Side-chain replacements in a minibinder against a putative gamma-glutamylcyclotransferase

The target was a putative gamma-glutamylcyclotransferase from Aspergillaceae.

Target sequence: MPKTLPPPSLMVRKFLNHSASGHESTESLRASPNSSEEGSAPADFFERQYCFVYGTLMDPETLSQVLRTSHSLPIMSRARVIGYEIKPWGPYPALVDGESRQPVDGMAFEILSKTQLDRLVSYETEIYQLQPCLIDILEHDSSVERTVDGVTFMWNGQRAELQEGKFDLKDWKKEKRLRELDSLWE

Starting binder: MSEERKEVIREFKREHAELMELRANASKEEREELELDIRVLKVEKYKELRKINPKFNFSVFDQ

Folding the sequences together gives this model.
């Protein structure tokens, strides 16, 4: 049973460096202010934020299903982060700290609500941890259009479970497609 | 909040201010490298904070 996401942040910028601050007690108050006259919404107001992805969520159909945006595919941009590397964990990529300028390419999109964030965290499970990061949004020619603050999912399991070697996202996408084709004839 | 985490944040603010001052006085060519240095500084401080508390998941450098 996947656990309900710990509240990722009531307001990310307002909870700088406070992961140990006892968010649990705040959660127990979600029945809470009764949603005061302003509908409890002010305390739960979600500020849009970018999310960097580098695995299964790079597929727009998969992302749309997780986010529940069935009428349209999410708008995604090519993106890059620096200071990380990808290690294989079985058939999946795992993002870990890397050399300070080590790039990782992927995709970025905006998380539009707390509900979407909760769905993303549930999809990734506790094996990955939501962490802040800087994201380079790329132009079609791969130059950096702008750099934004956002979040990504980093490896949260045992380091010993990660495999040595390099992970190639293009190869991963080809292998996934081949597995899907093979399953059609089973 | 631990004293270790407070020290990392103080260090970051000081180093960030130094880089911002250098950037303000930099030539066009120097500015691009300084901007990369500032991004690297933030990434490295995220790494330090994760070593102190691996469940950290918010930006601590928004001023």
């Amino acid at each position: 049973m996947p656990k309900t996401l710990p509240p990722p942040s009531l307001m990310v910028r307002k909870f700088l460096n406070h992961s140990a601050s006892g968010h649990e007690s705040t959660e127990s108050l979600r029945a809470s202010p009764n949603s005061s006259e302003e509908g409890s919404a002010p305390a739960d107001f979600f500020e849009r934020q970018y999310c960097f992805v580098y695995g299964t969520l790079m597929d727009p159909e998969t992302l749309s299903q997780v986010l529940r945006t069935s009428h349209s595919l999410p708008i995604m941009s090519r993106a890059r982060v620096i200071g990380y590397e990808i290690k294989p964990w079985g058939p999946y990529p795992a993002l870990v700290d890397g050399e300070s300028r080590q790039p990782v390419d992927g995709m970025a999109f905006e998380i539009l609500s707390k509900t979407q964030l909760d769905r993303l965290v549930s999809y990734e499970t506790e094996i990955y941890q939501l962490q802040p990061c800087l994201i380079d949004i790329l132009e079609h020619d791969s130059s950096v259009e702008r750099t934004v603050d956002g979040v990504t999912f980093m490896w949260n399991g045992q380091r010993a479970e990660l495999q040595e070697g390099k992970f190639d996202l293009k190869d991963w996408k080809k292998e996934k497609r081949l597995r899907e084709l093979d399953s059609l004839w089973e | 909040m631990s004293e270790e985490r407070k020290e990392v944040i103080r260090e970051f603010k000081r180093e960030h201010a130094e880089l911002m001052e250098l950037r303000a006085n930099a030539s066009k060519e120097e500015r691009e490298e300084l901007e990369l240095d500032i991004r690297v500084l933030k990434v490295e401080k995220y790494k330090e904070l994760r070593k102190i508390n691996p469940k950290f998941n918010f930006s601590v450098f928004d001023q």

Every structure and effect described here came from computational prediction, not measurement.

The first candidate carried R31K/L36F/N53D. Binder L36 had rested against target R101, while R31 and N53 had no lasting partners. Relative to the starting design, which remained the reference, the replacements did not alter the predicted association. The pose shifted and F36 reached target I82 as well as R101, with no evident net benefit.

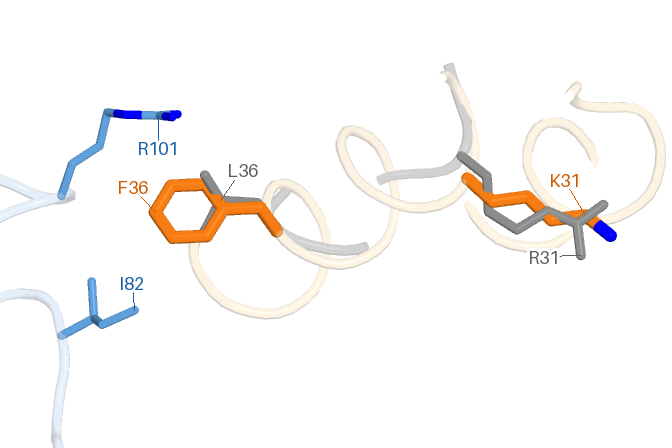
L36F and R31K are shown with target I82 and R101, with old side chains gray, new ones orange and target residues blue. Only one of the repeated predictions is pictured each time, with dashes for its possible hydrogen bonds; the text counts only contacts that most of the models share.

R50P removed an arginine in the binder's second helix that formed a salt bridge with target D97 and lay against Q131 and M154. Predicted affinity turned out lower. The binder could not be placed reliably, but proline would both forfeit the charge pair and probably disturb the helix.

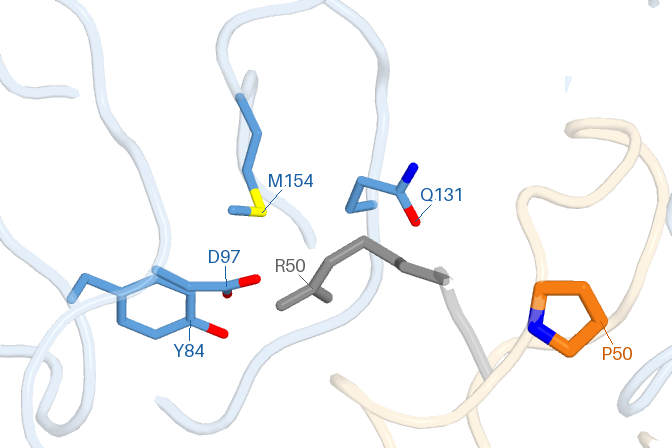
R50P is overlaid on the earlier pose, with target Y84, D97, Q131 and M154.

R39H changed another arginine in that helix, one lying across target I82 and L134 and paired with D136. The target was predicted to find this a far tighter partner, and it became the reference. In a shifted pose, H39 kept the hydrophobic contacts without the salt bridge. A compact ring may have suited that patch better than a long, charged chain.

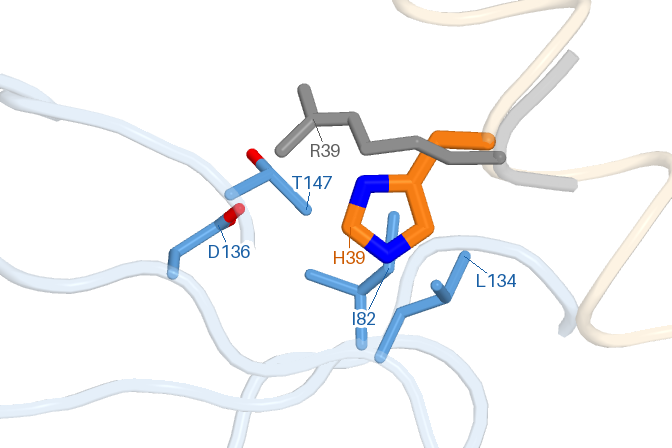
R39H is shown with target I82, L134, D136 and T147.

Y46W enlarged a binder ring that touched target P132 and C133. It weakened the modelled association relative to the reference. W46 retained only P132, and the binder moved, gaining contacts with target Y84 and S100 but losing some with L130 and Q131, including a backbone hydrogen bond from binder P54. Accommodating the indole seemingly cost more than it returned in this setting.

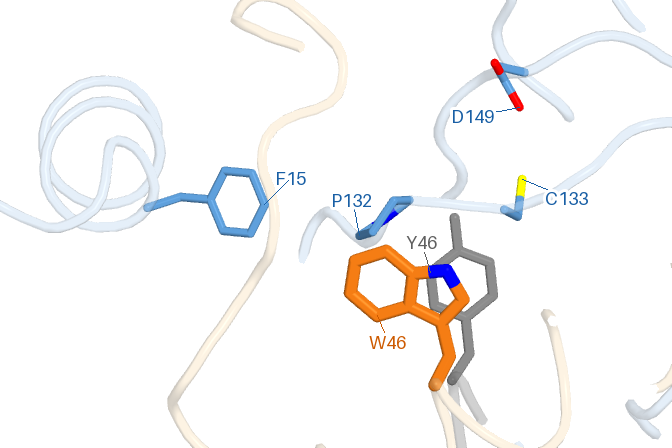
Y46W is shown with target F15, P132, C133 and D149.

R50W put an aromatic ring in place of the arginine that engaged target D97, Q131 and M154. Computed affinity was essentially unchanged, and the reference stood. W50 lost the salt bridge but lay along target Q129, Q131 and P132, hydrogen bonding to Q131. These contacts, with others rearranged as the pose shifted, may have compensated.

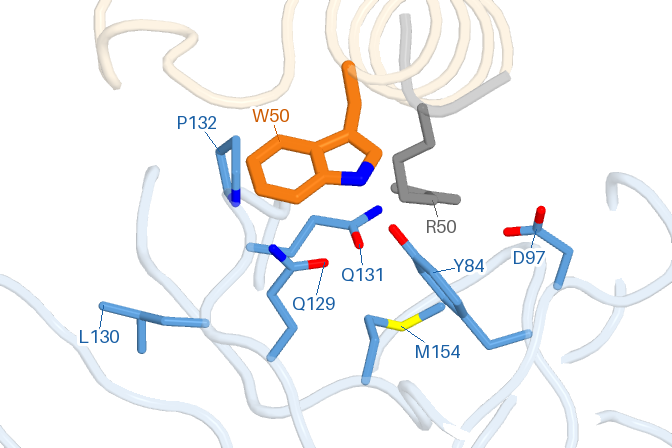
R50W is shown with nearby target residues, including D97, Q129, Q131 and P132.

E35D shortened an acidic side chain in the second helix that had no persistent contact with the target. The result was a tighter predicted partner and the new reference. D35 made no lasting contact either, and binder F58 lost touch with target V151, so the contacts did not explain the gain.

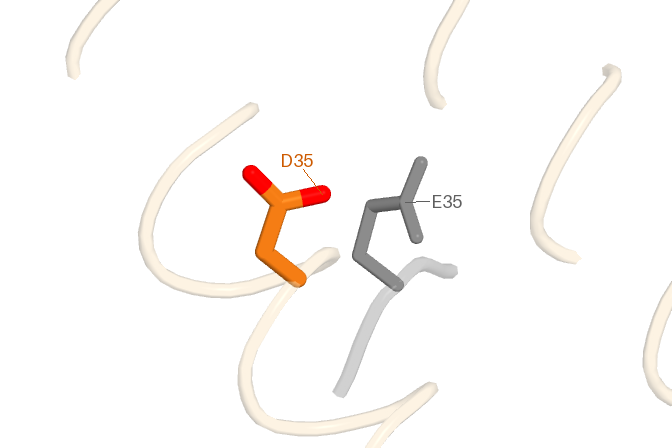
E35D is shown with no target residue near enough to draw.

Y46W was then tried on this new background, where the tyrosine touched only target P132. It left the predicted association about the same and was not kept. W46 stayed on P132, and binder V43 gained contact with target L134. The pose held this time, perhaps explaining why the larger ring was tolerated.

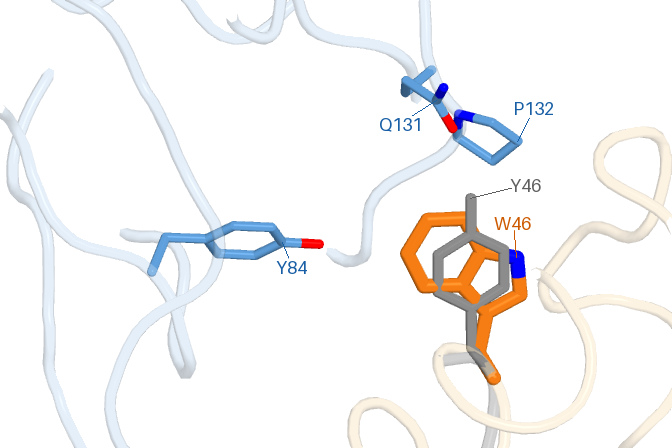
Y46W is shown with target Y84, Q131 and P132.

V40S/K42A/R50Y altered binder residues that had, respectively, touched target S100, leaned on L134 and paired with D97. Predicted affinity came out far lower, with no dependable pose. Trimming two side chains while removing the salt bridge plausibly took away too much support, though no single replacement could be blamed.

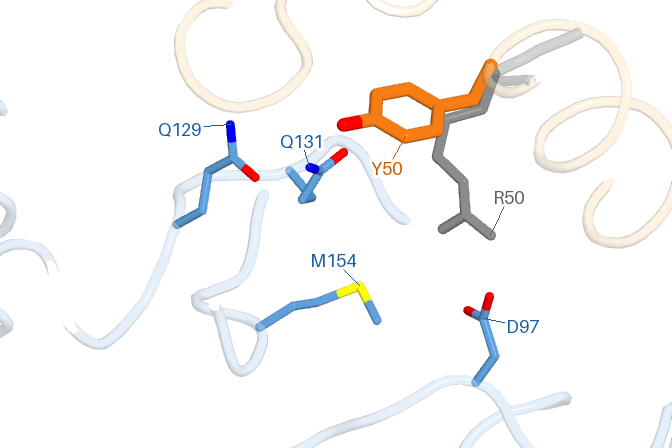
R50Y is overlaid on the earlier pose, with target D97, Q129, Q131 and M154.

R50K kept the positive charge on the binder residue paired with target D97. The target was expected to find this a far looser partner, and the binding geometry was uncertain. Charge alone therefore seemed insufficient. Arginine and the previously tolerated tryptophan both offer a flat, hydrogen-bonding group, which lysine lacks.

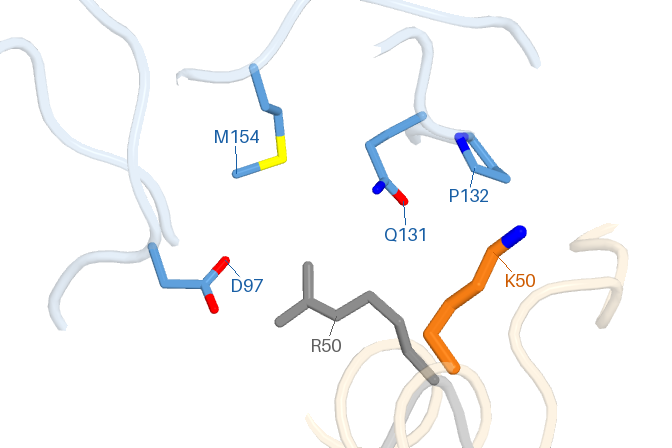
R50K is overlaid on the earlier pose, with target D97, Q131, P132 and M154.

R5K/Y46W/F56L spanned both helices and the following loop. Binder R5 had no stable target contact, Y46 sat on target P132, and F56 only grazed that proline. Together the replacements strengthened the modelled association, and all were carried into the reference. Their own contacts were much as before, while binder V43 again reached target L134. Since Y46W alone had produced that contact without benefit, K5, L56 or the combination presumably mattered, for reasons the contacts did not reveal.

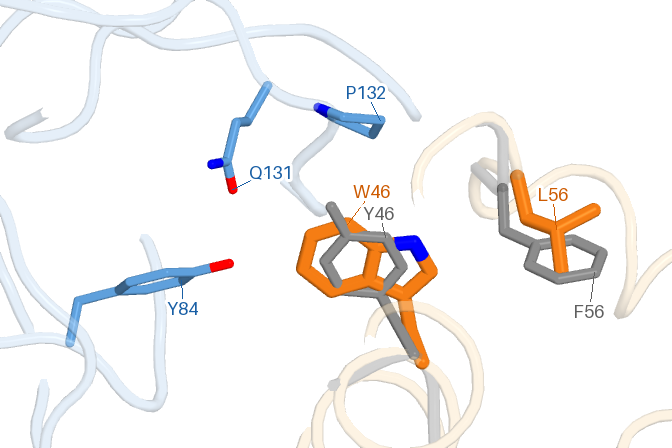
Y46W and F56L are shown with target Y84, Q131 and P132.

F58M replaced a ring in the binder's loop that covered target P132, C133 and L134. Predicted affinity turned out about the same, so F58 stayed. Methionine covered the same stretch and reached target D149, which also formed a salt bridge with binder K42. A flexible hydrophobic chain appeared adequate here, although the added contacts brought no clear advantage.

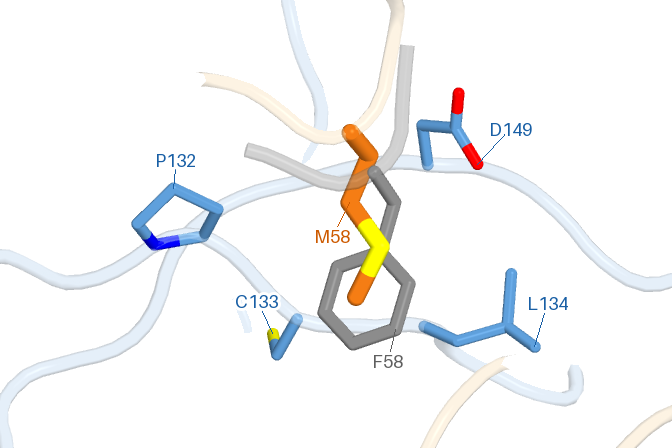
F58M is shown with target P132, C133, L134 and D149, with the old binder overlaid on the new pose.

H39R/K42M/W46Y restored two starting residues and introduced a methionine. In the reference, H39 touched target I82 and L134 and hydrogen bonded to D136, K42 lay on L134, and W46 on P132. This candidate was a looser predicted partner. M42 and Y46 kept their predecessors' contacts, but R39 left the hydrophobic pair for target T147 and a salt bridge with D136, and binder V43 lost target L134. Poorer coverage of that patch was a plausible cause, though the replacements were not separated.

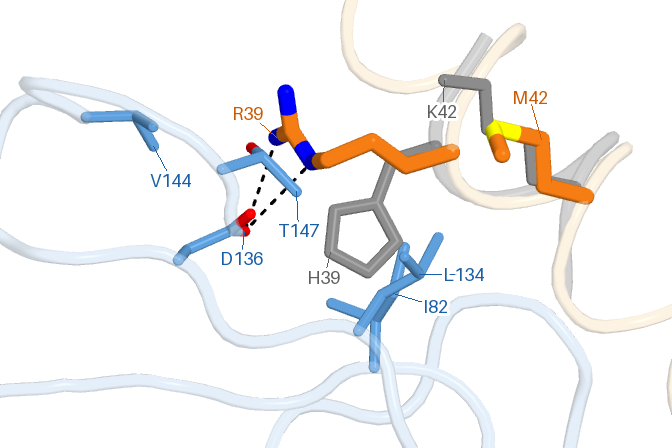
H39R and K42M are shown with target I82, L134, D136, V144 and T147.

In L22A/V43Q/L49F, only the valine had consistently touched the target, at L134. Relative to the reference, the set greatly weakened the computed association. The binder adopted a different pose, with Q43 hydrogen bonding to target Y84. A longer, polar residue may have fitted poorly beside L134, although the other replacements could have disturbed the binder's own fold.

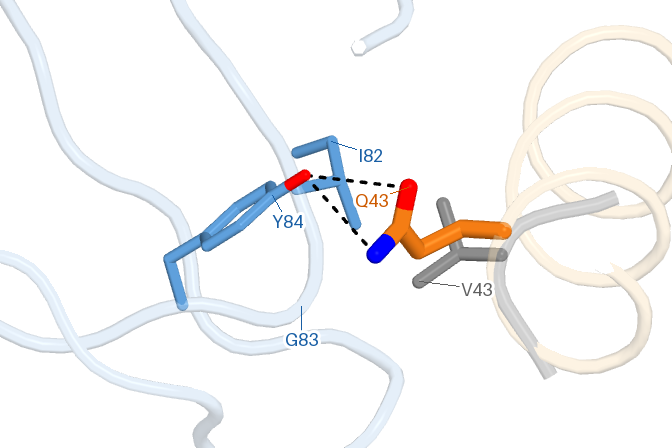
V43Q is shown with target I82, G83 and Y84, with the old binder overlaid on the new pose.

H39R/V43Q/L56F changed the histidine at target I82, L134 and D136, the valine on L134, and the leucine brushing P132. Expected affinity proved far lower. In a shifted pose, R39 paired with target D136, R39 and Q43 hydrogen bonded to the target backbone, and F56 settled on P132. However, binder V40, K42 and E44 lost contacts with target R101, L134 and S100, respectively. The new polar bonds apparently could not make up for the altered seating of the helix.

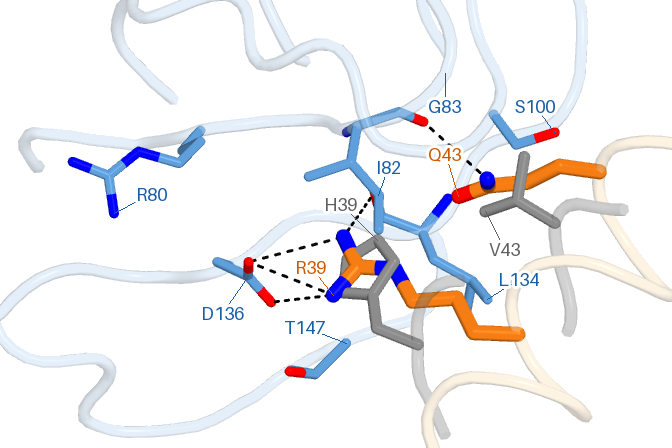
H39R and V43Q are shown with nearby target residues, including I82, S100, L134 and D136.

S59P replaced a serine in the binder's loop that only skimmed target D149. The target was predicted to find this a much looser partner. P59 made no lasting contact, binder N57 came off target P132, and binder R50 lost its hydrogen bond to Q131. Proline may have restricted the loop's backbone in a way that unsettled these contacts.

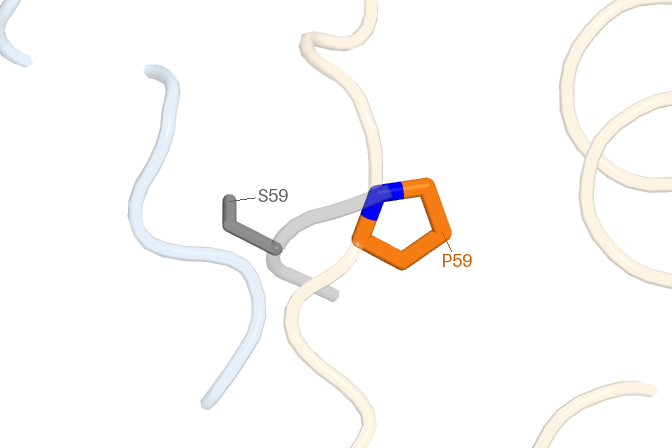
S59P is shown with the old binder overlaid on the new pose and no target residue near enough to draw.

The best design overall carried R5K/E35D/R39H/Y46W/F56L. Its interface was modelled with confidence, and its predicted binding was far stronger than that of the starting design.

Final binder: MSEEKKEVIREFKREHAELMELRANASKEEREELDLDIHVLKVEKWKELRKINPKLNFSVFDQ

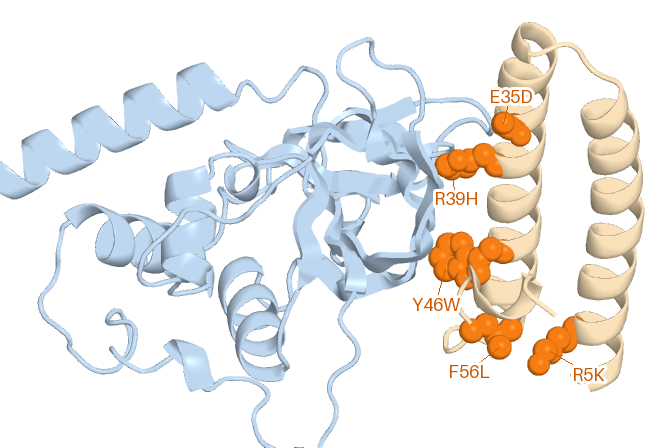
The final complex is shown with the target pale blue, the binder pale orange and the side chains that differ from the start as orange spheres.

Taken together, the predictions favored a helix covering target I82 and L134, with a compact histidine at binder position 39, also bonded to target D136, supported by binder L36, K42 and a small hydrophobic V43. On the polar side, the favored design paired binder D37 with target R101, K47 with the backbone of target G83 and G98, and R50 with target D97 and Q131. Tryptophan was the only alternative tolerated among those tried at 50. The target stretch from P132 to L134 suited an aromatic residue at binder position 46 and phenylalanine or methionine at 58, while aspartate at 35 helped without a steady contact. The predictions disfavored proline at 50 or 59, lysine at 50, arginine at 39 and combinations containing glutamine at 43, and they did not reliably reward extra salt bridges or hydrogen bonds.